# Tuning an antibody against a DUF86 protein

The surface this antibody covers is mostly helical, with nonpolar patches set among lysines and glutamates and a short loop along one edge. It belongs to a bacterial DUF86 domain-containing protein, of which this sequence may be a single domain. Every structure and binding outcome here comes from prediction, and none has been measured.

Target: MSKREWKLFIEDILESIALIEKYIRKMDFNKFSKDRKTIDAVVRNLEIIGEASKYIPGNIKQKYKEIDWAGVVGLRNRIAHEYFGISAEIVWNIITKELTILKEQLKKI

Starting antibody Fv: VH: QVQLQESGPGLVKPSETLSLTCTVSGGSDDEDMWSWVRQPPGKGLEWIGYINYNENIAYNPSLKSRLTISVDMSKSQFSLTLSSATAADTAVYYCAREDFSNPKPGMEYWGQGTLVTVSS VL: DIVMTQSPLSLPVTPGEPASISCRSSQSLLNVLFRIRLAWYLQKPGQSPQLLIYLVSKRASGVPDRFSGSGSGTDFTLKISRVEAEDVGVYYCMQDMLVPYTFGQGTRLEIK

Computed backbone of the complex, before any changes:
Amino acid sequence: MSKREWKLFIEDILESIALIEKYIRKMDFNKFSKDRKTIDAVVRNLEIIGEASKYIPGNIKQKYKEIDWAGVVGLRNRIAHEYFGISAEIVWNIITKELTILKEQLKKI
Amino acid sequence: QVQLQESGPGLVKPSETLSLTCTVSGGSDDEDMWSWVRQPPGKGLEWIGYINYNENIAYNPSLKSRLTISVDMSKSQFSLTLSSATAADTAVYYCAREDFSNPKPGMEYWGQGTLVTVSS
Amino acid sequence: DIVMTQSPLSLPVTPGEPASISCRSSQSLLNVLFRIRLAWYLQKPGQSPQLLIYLVSKRASGVPDRFSGSGSGTDFTLKISRVEAEDVGVYYCMQDMLVPYTFGQGTRLEIK
């Protein structure tokens, strides 16, 4: 995969993070936990992030070890369950803190 | 250099509202999480809640029904109110900041703390 | 809520000797991104808490290398290889994997 092609997957991840931020802007957890439409949109974008991360070359992952790439790639599998089987608390803690950290790490690539 | 300063009344009467403000100076990055933490005299630390740069809020469930956290970005201030105060709310209140733009997870910046006493 | 349990709660040490503080969580602190969300804070007498260790084992800025953290799953340890007088205070472990974020009870380190 050429350097330009895998960088497009980085941009896709960043775009999905930005969409999640837009969807949850100014929400508190109580409102989020009751908003199934927003939860579905967030979960979909988490799956996109995990899937796109599979296409990042191993040498790039090795260079940027501060990112736990196995955790990011496996995110799809750990989130992808029946809708009601996903804990809103777990999703909330990922999208309000961990994704922002990942975003800032990815901007350095 | 980021600095945090808590301010508000040091004495609150029972049943009244405890109200605090944290003023932030020296920072230019807008990708932060701001937390309130309290410590009753002689006791341990208790997390109260946070607000992040996207204005997402979480509260400690034990305080949630009485608690409001908000931000005024134009004044670089975030605020805490705790209604129906009791003696159990007597504590030193700290504001703390986690900086996502240099992503080292953890509350690296803390205010000096302010004692709030709930008493008649 | 995730309960964080520290031991010992009081730790008198002789200057120059090692010290070790244990922290145990009521459930795994490994989140869905494979990050273990465990930190250590020190509160020196009369001061605000300060971050010592994040992500189990990483030292915060300015923290001497005599401080080290380790652990996995639910069992975590903070070690000080050679205690100095300036290390006196209360040490707290803390999880920020799930709200409410919770602290351990604190370990008071004192010089004998």
């Amino acid at each position: 995969m050429s350097k330009r092609e895998w960088k497009l997957f980085i941009e896709d991840i960043l775009e999905s993070i930005a969409l999640i931020e837009k969807y949850i802007r100014k929400m508190d957890f109580n409102k989020f936990s009751k908003d199934r439409k927003t939860i579905d949109a967030v979960v979909r974008n988490l799956e996109i992030i995990g899937e796109a991360s599979k296409y990042i070359p191993g040498n790039i992952k090795q260079k940027y070890k501060e990112i736990d790439w196995a955790g990011v790639v496996g995110l799809r599998n750990r989130i992808a369950h029946e809708y009601f089987g996903i804990s809103a608390e777990i999703v909330w803690n990922i999208i309000t803190k961990e994704l922002t950290i990942l975003k800032e790490q990815l901007k350095k690539i | 250099q980021v600095q945090l300063q808590e301010s508000g009344p040091g004495l609150v009467k029972p049943s009244e509202t405890l109200s605090l403000t944290c003023t932030v100076s020296g920072g230019s990055d807008d990708e932060d999480m701001w937390s309130w933490v309290r410590q009753p005299p002689g006791k341990g630390l208790e997390w109260i809640g946070y607000i992040n740069y996207n204005e997402n809020i979480a509260y400690n469930p034990s305080l949630k029904s009485r608690l409001t956290i908000s931000v005024d970005m134009s004044k670089s201030q975030f605020s805490l109110t705790l209604s129906s105060a009791t003696a159990a709310d007597t504590a030193v209140y700290y504001c703390a900041r986690e900086d996502f733009s240099n992503p080292k997870p953890g509350m690296e910046y803390w205010g000096q703390g302010t004692l709030v006493t709930v008493s008649s | 809520d995730i309960v964080m349990t520290q031991s010992p709660l009081s730790l008198p040490v002789t200057p120059g000797e090692p010290a070790s503080i244990s922290c145990r969580s009521s459930q795994s602190l490994l989140n869905v991104l494979f990050r273990i969300r465990l930190a250590w804070y020190l509160q020196k007498p009369g001061q605000s808490p300060q971050l010592l260790i994040y992500l189990v084992s990483k030292r915060a800025s300015g923290v001497p290398d005599r401080f080290s953290g380790s652990g996995s799953g639910t069992d975590f340890t903070l070690k000080i290889s050679r205690v100095e007088a300036e290390d006196v205070g209360v040490y707290y472990c803390m999880q920020d994997m799930l709200v409410p974020y919770t602290f351990g009870q604190g370990t008071r380190l004192e010089i004998k």

Numbering runs sequentially along each chain. Antibody residues carry a VH or VL label, and unlabelled residues belong to the target. Each round is compared with the current lead, initially the starting Fv.

## Round 1: VH I57N + VH E98R

VH Ile57, in CDR-H2, rests against Asp28 and makes backbone hydrogen bonds with Met27 and Phe29. VH Glu98, in CDR-H3, forms a salt bridge with Lys97.

Predicted binding is far weaker than the current lead's, and no reliable pose emerges. Placing a positive arginine by Lys97 is a plausible cause, though the two replacements cannot be separated.

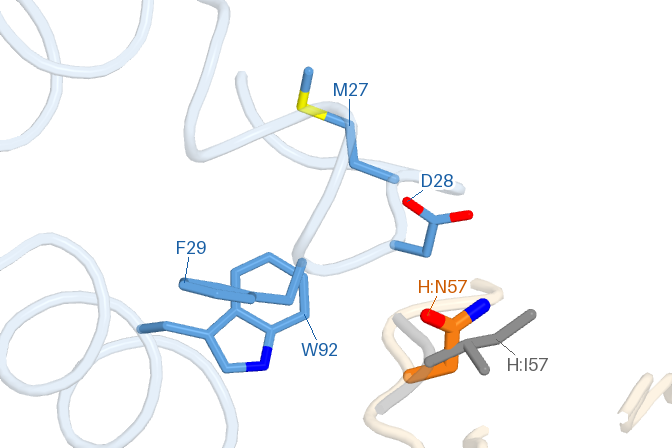
VH I57N laid onto the earlier pose near Met27, Asp28 and Phe29, with the old side chain gray, the new one orange and target residues blue. These views use one predicted model apiece and draw its polar contacts as dashes; the text goes by what most predictions agree on, which may be fewer bonds.

## Round 2: VL F34W

VL Phe34, in CDR-L1, lies against Ala70, Gly71 and Arg78.

The affinity forecast goes down. Tryptophan keeps Arg78 but otherwise shifts to Val72, Leu75 and Glu98, while CDR-H2 loses hydrogen bonds to Thr100 and Met27. The larger ring may nudge the whole antibody out of position.

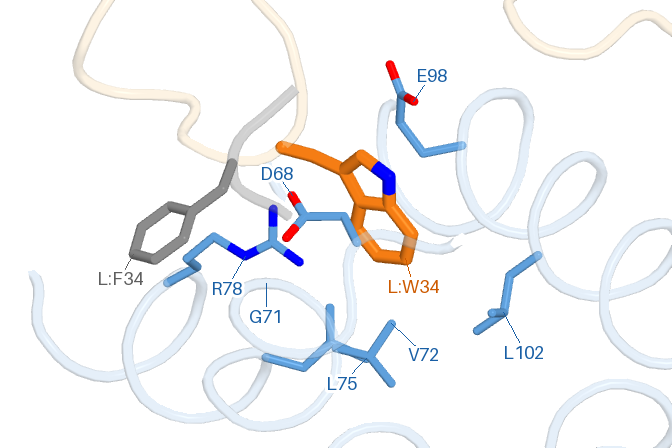
VL F34W with Gly71, Val72, Leu75, Arg78 and Glu98.

## Round 3: VH N54L + VL F34G

VH Asn54 touches Glu21 and Arg25 and hydrogen-bonds to the backbones of Glu21 and Lys26. VL Phe34 still sits by Ala70, Gly71 and Arg78.

The pair is likely a major setback. Leucine meets Glu21 and Ile24 and keeps the backbone link to Lys26, but its nonpolar side chain cannot supply the bond to Glu21. Glycine makes no lasting contact. Either loss could contribute.

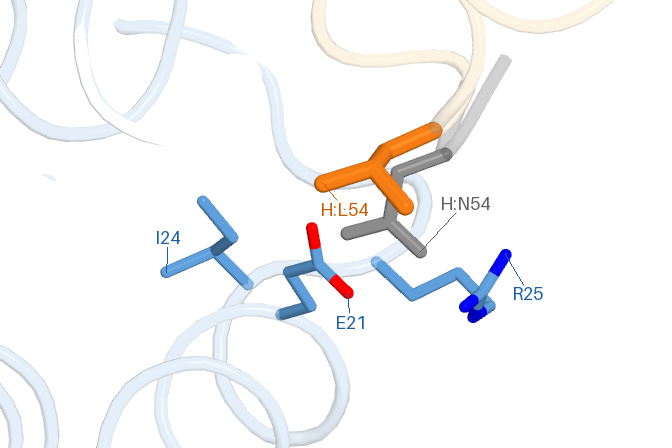
VH N54L beside Glu21, Ile24 and Arg25.

## Round 4: VH F100L

VH Phe100, in CDR-H3, covers Lys97, Thr100 and Ile101.

This variant is predicted to bind more strongly and becomes the current lead. Leucine keeps Lys97 and Thr100 but releases Ile101, and neighbouring VH Ser101 now reaches Glu104. A smaller nonpolar side chain may let the loop settle more comfortably against the helix.

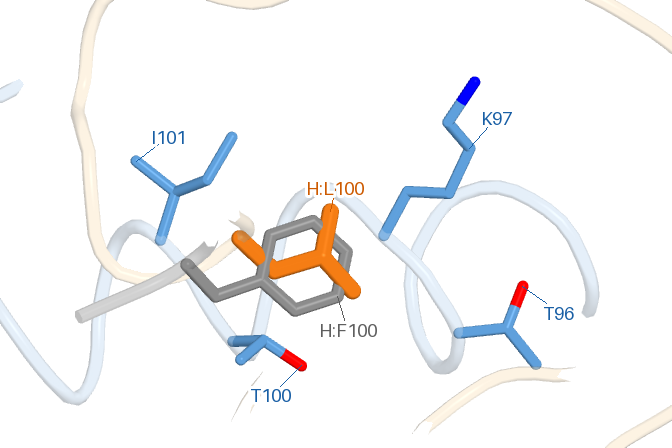
VH F100L against Lys97, Thr100 and Ile101.

## Round 5: VH N52F + VL N31L

VH Asn52 hydrogen-bonds to the backbone of Thr96. VL Asn31 has no consistent target contact in the current lead.

Computed affinity drops sharply, with no dependable pose. Phenylalanine adds bulk and cannot make asparagine's hydrogen bond, a possible explanation, but the VL replacement may share the blame.

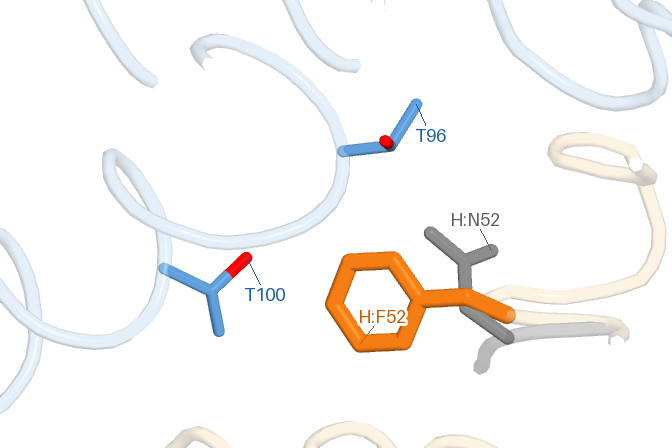
VH N52F laid onto the earlier pose near Thr96 and Thr100.

## Round 6: VL R37W

VL Arg37 forms a salt bridge with Glu98 but also sits near the like-charged Lys97.

The replacement is likely a wash, so the lead stays. Tryptophan lies against Lys97, Glu98 and Ile101 and hydrogen-bonds to Glu98. Extra packing and less repulsion may offset the lost salt bridge and the hydrogen bonds that disappear at Thr96 and Asn93.

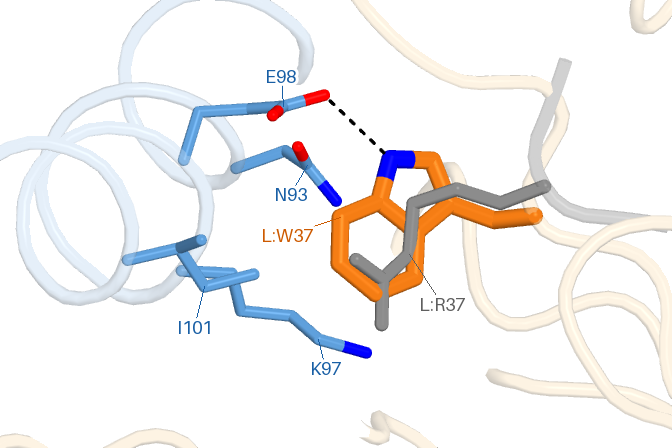
VL R37W with Lys97, Glu98 and Ile101.

## Round 7: VH N56K + VL R35D

VH Asn56 nestles among Ile24, Trp92 and Thr96, hydrogen-bonding to the Ile24 backbone. VL Arg35 forms a salt bridge with Glu98.

Binding is predicted to be much weaker, and the pose becomes uncertain. Both replacements are suspects: lysine is long and charged for that snug site, and aspartate would repel Glu98.

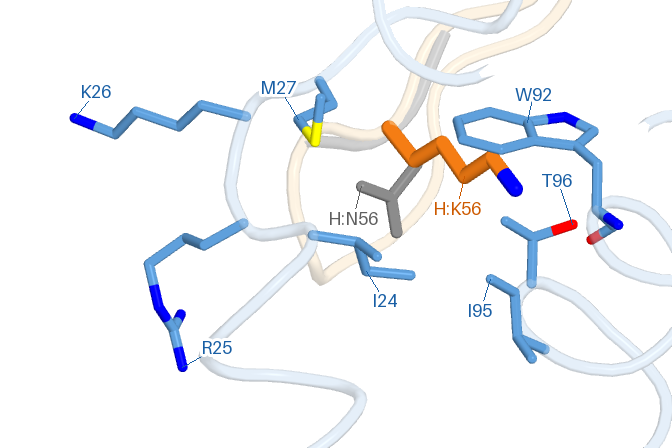
VH N56K laid onto the earlier pose among Ile24, Met27, Trp92 and Thr96.

## Round 8: VH N102T

VH Asn102, in CDR-H3, only grazes Ile101.

The affinity forecast is flat, and asparagine stays. Threonine just brushes Ile101 and Gln105, suggesting that this position is too peripheral for a small polar swap to matter.

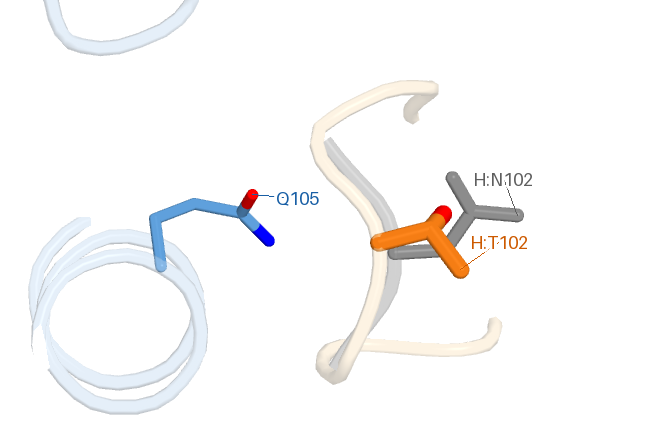
VH N102T near Gln105.

## Round 9: VH E31M

VH Glu31, in CDR-H1, touches Thr100 and Glu104. Its charge pairs with Lys103 but opposes that of Glu104.

This is likely an even trade, and the lead is unchanged. Methionine preserves the packing on Thr100 and Glu104. Removing the charge ends both an attraction and a repulsion, which may roughly cancel.

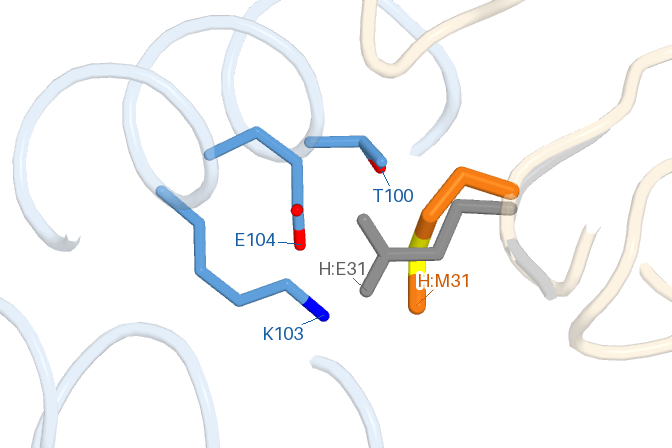
VH E31M beside Thr100, Lys103 and Glu104.

## Round 10: VH I57L + VH L100S

VH Ile57 holds the backbone of Met27 and Phe29 and touches Asp28. VH Leu100 covers Lys97 and Thr100.

Modelled binding falls far below the current lead's. Leucine at VH 57 reproduces the old contacts, whereas serine leaves Lys97 and Thr100 and merely skims Glu104. Lost nonpolar cover at VH 100 is the likelier cause, although neither replacement is tested alone.

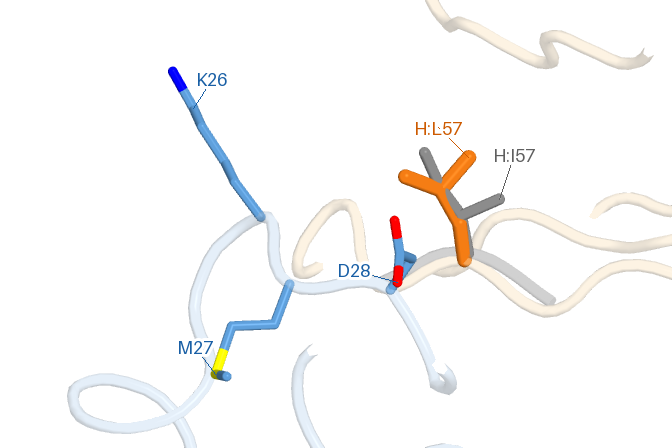
VH I57L alongside Lys26, Met27 and Asp28.

## Round 11: VL F34G

In the current lead, VL Phe34 rests only on Gly71.

Predicted affinity holds level, and the lead stays. Glycine makes faint contact with Asp68, Gly71 and Arg78, while nearby VL Asn31 engages Ile94 and Glu98. The ring seems dispensable here. That points toward VH N54L as the trouble in round 3, although the lead has changed since then.

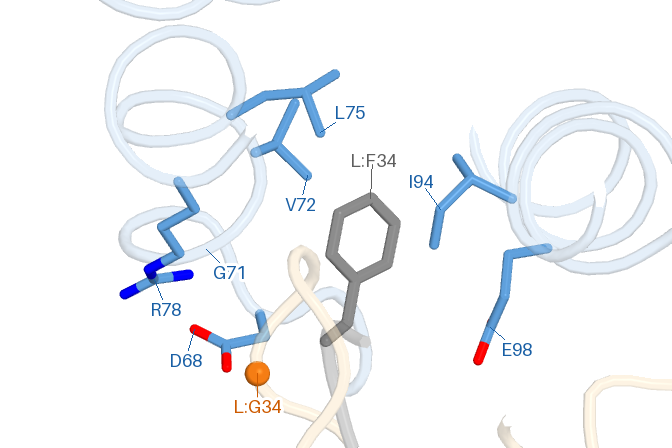
VL F34G near Asp68, Gly71 and Arg78.

## Round 12: VH E55M

VH Glu55, in CDR-H2, leans on Lys26 without forming a salt bridge.

The replacement is likely neutral and is not kept. Methionine leans on Lys26 too, so this contact probably depends more on a long side chain than on charge.

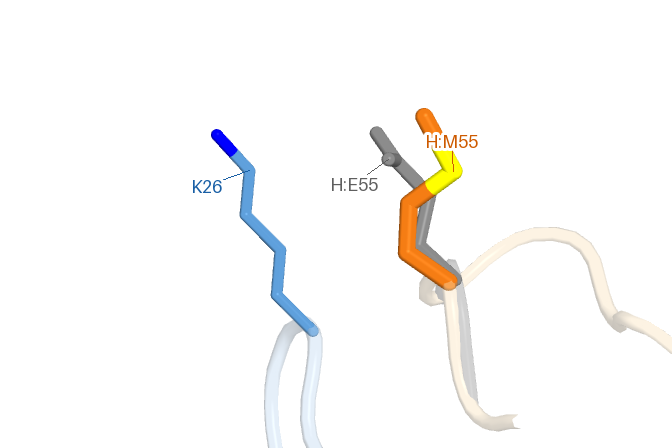
VH E55M next to Lys26.

## Round 13: VL V32L + VL F34Y

VL Val32 is only in light contact with Arg78 and Ile90, and VL Phe34 rests on Gly71.

This variant's predicted binding is stronger, making it the current lead. Leucine reaches Leu75, Ile86, Ile90 and Ile94, and its backbone hydrogen-bonds to Arg78. Tyrosine lies against Arg78. Fuller coverage of the hydrophobic patch is a plausible reason, but the credit belongs to the pair.

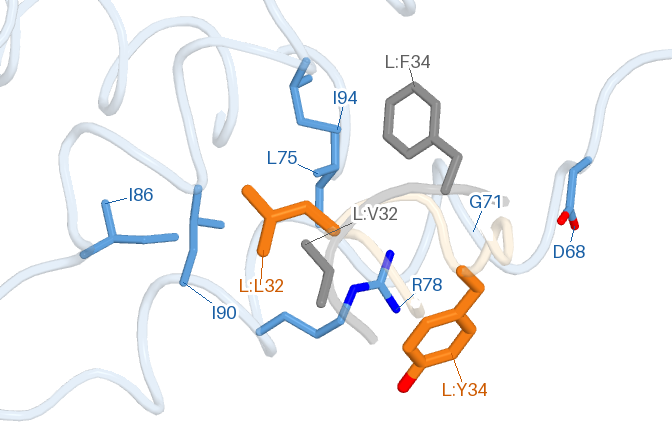
VL V32L + VL F34Y with Leu75, Arg78, Ile86, Ile90 and Ile94, the old binder laid onto the new pose.

## Round 14: VH N56T + VL L33N

VH Asn56 hydrogen-bonds to the Ile24 and Met27 backbones and touches Trp92 and Thr96. VL Leu33 sits against Val72, Leu75, Ile94 and Glu98.

Expected affinity plunges, and no trustworthy pose remains. Threonine may be too short to keep those bonds, while asparagine brings a polar group into a largely greasy site. Their separate effects are unknown.

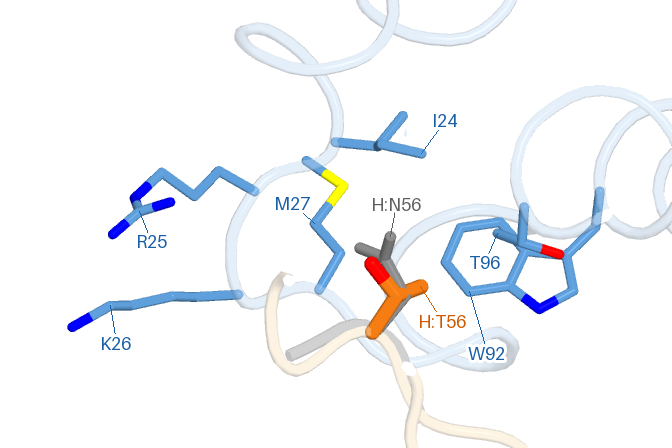
VH N56T laid onto the earlier pose near Ile24, Met27, Trp92 and Thr96.

## What this target wants

The best design overall comes from round 13 and carries VH F100L + VL V32L + VL F34Y. It has a confidently modelled interface and is predicted to bind better than the starting Fv.

Final sequence: VH: QVQLQESGPGLVKPSETLSLTCTVSGGSDDEDMWSWVRQPPGKGLEWIGYINYNENIAYNPSLKSRLTISVDMSKSQFSLTLSSATAADTAVYYCAREDLSNPKPGMEYWGQGTLVTVSS VL: DIVMTQSPLSLPVTPGEPASISCRSSQSLLNLLYRIRLAWYLQKPGQSPQLLIYLVSKRASGVPDRFSGSGSGTDFTLKISRVEAEDVGVYYCMQDMLVPYTFGQGTRLEIK

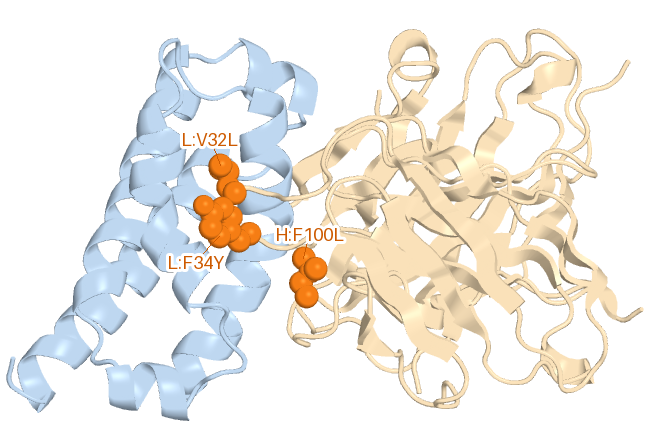
The final complex, with the target pale blue, the antibody pale orange and the changed side chains as orange spheres.

The predictions favor medium-sized nonpolar side chains at two sites: leucine at VH 100 over Lys97 and Thr100, and leucines at VL 32 and VL 33 on the patch around Leu75 and Ile94. Tyrosine at VL 34 fits alongside them, against Arg78.

They also favor keeping the asparagines at VH 52, 54 and 56, which bond to the target's backbone, and the backbone pairing of VH 57 with Met27 and Phe29. Charges are best left complementary, with VH Glu98 and VL Asp96 facing Lys97, and VL Arg35 facing Glu98. Support for preserving these comes from modelled contacts and paired replacements, so individual contributions remain uncertain.

VH 31, 55 and 102 and VL 37 each tolerate the alternative tried, without predicted gain. The predictions argue against tryptophan at VL 34 and, more tentatively, against reversing paired charges, replacing the CDR-H2 asparagines, or putting small polar residues at VH 100 or VL 33.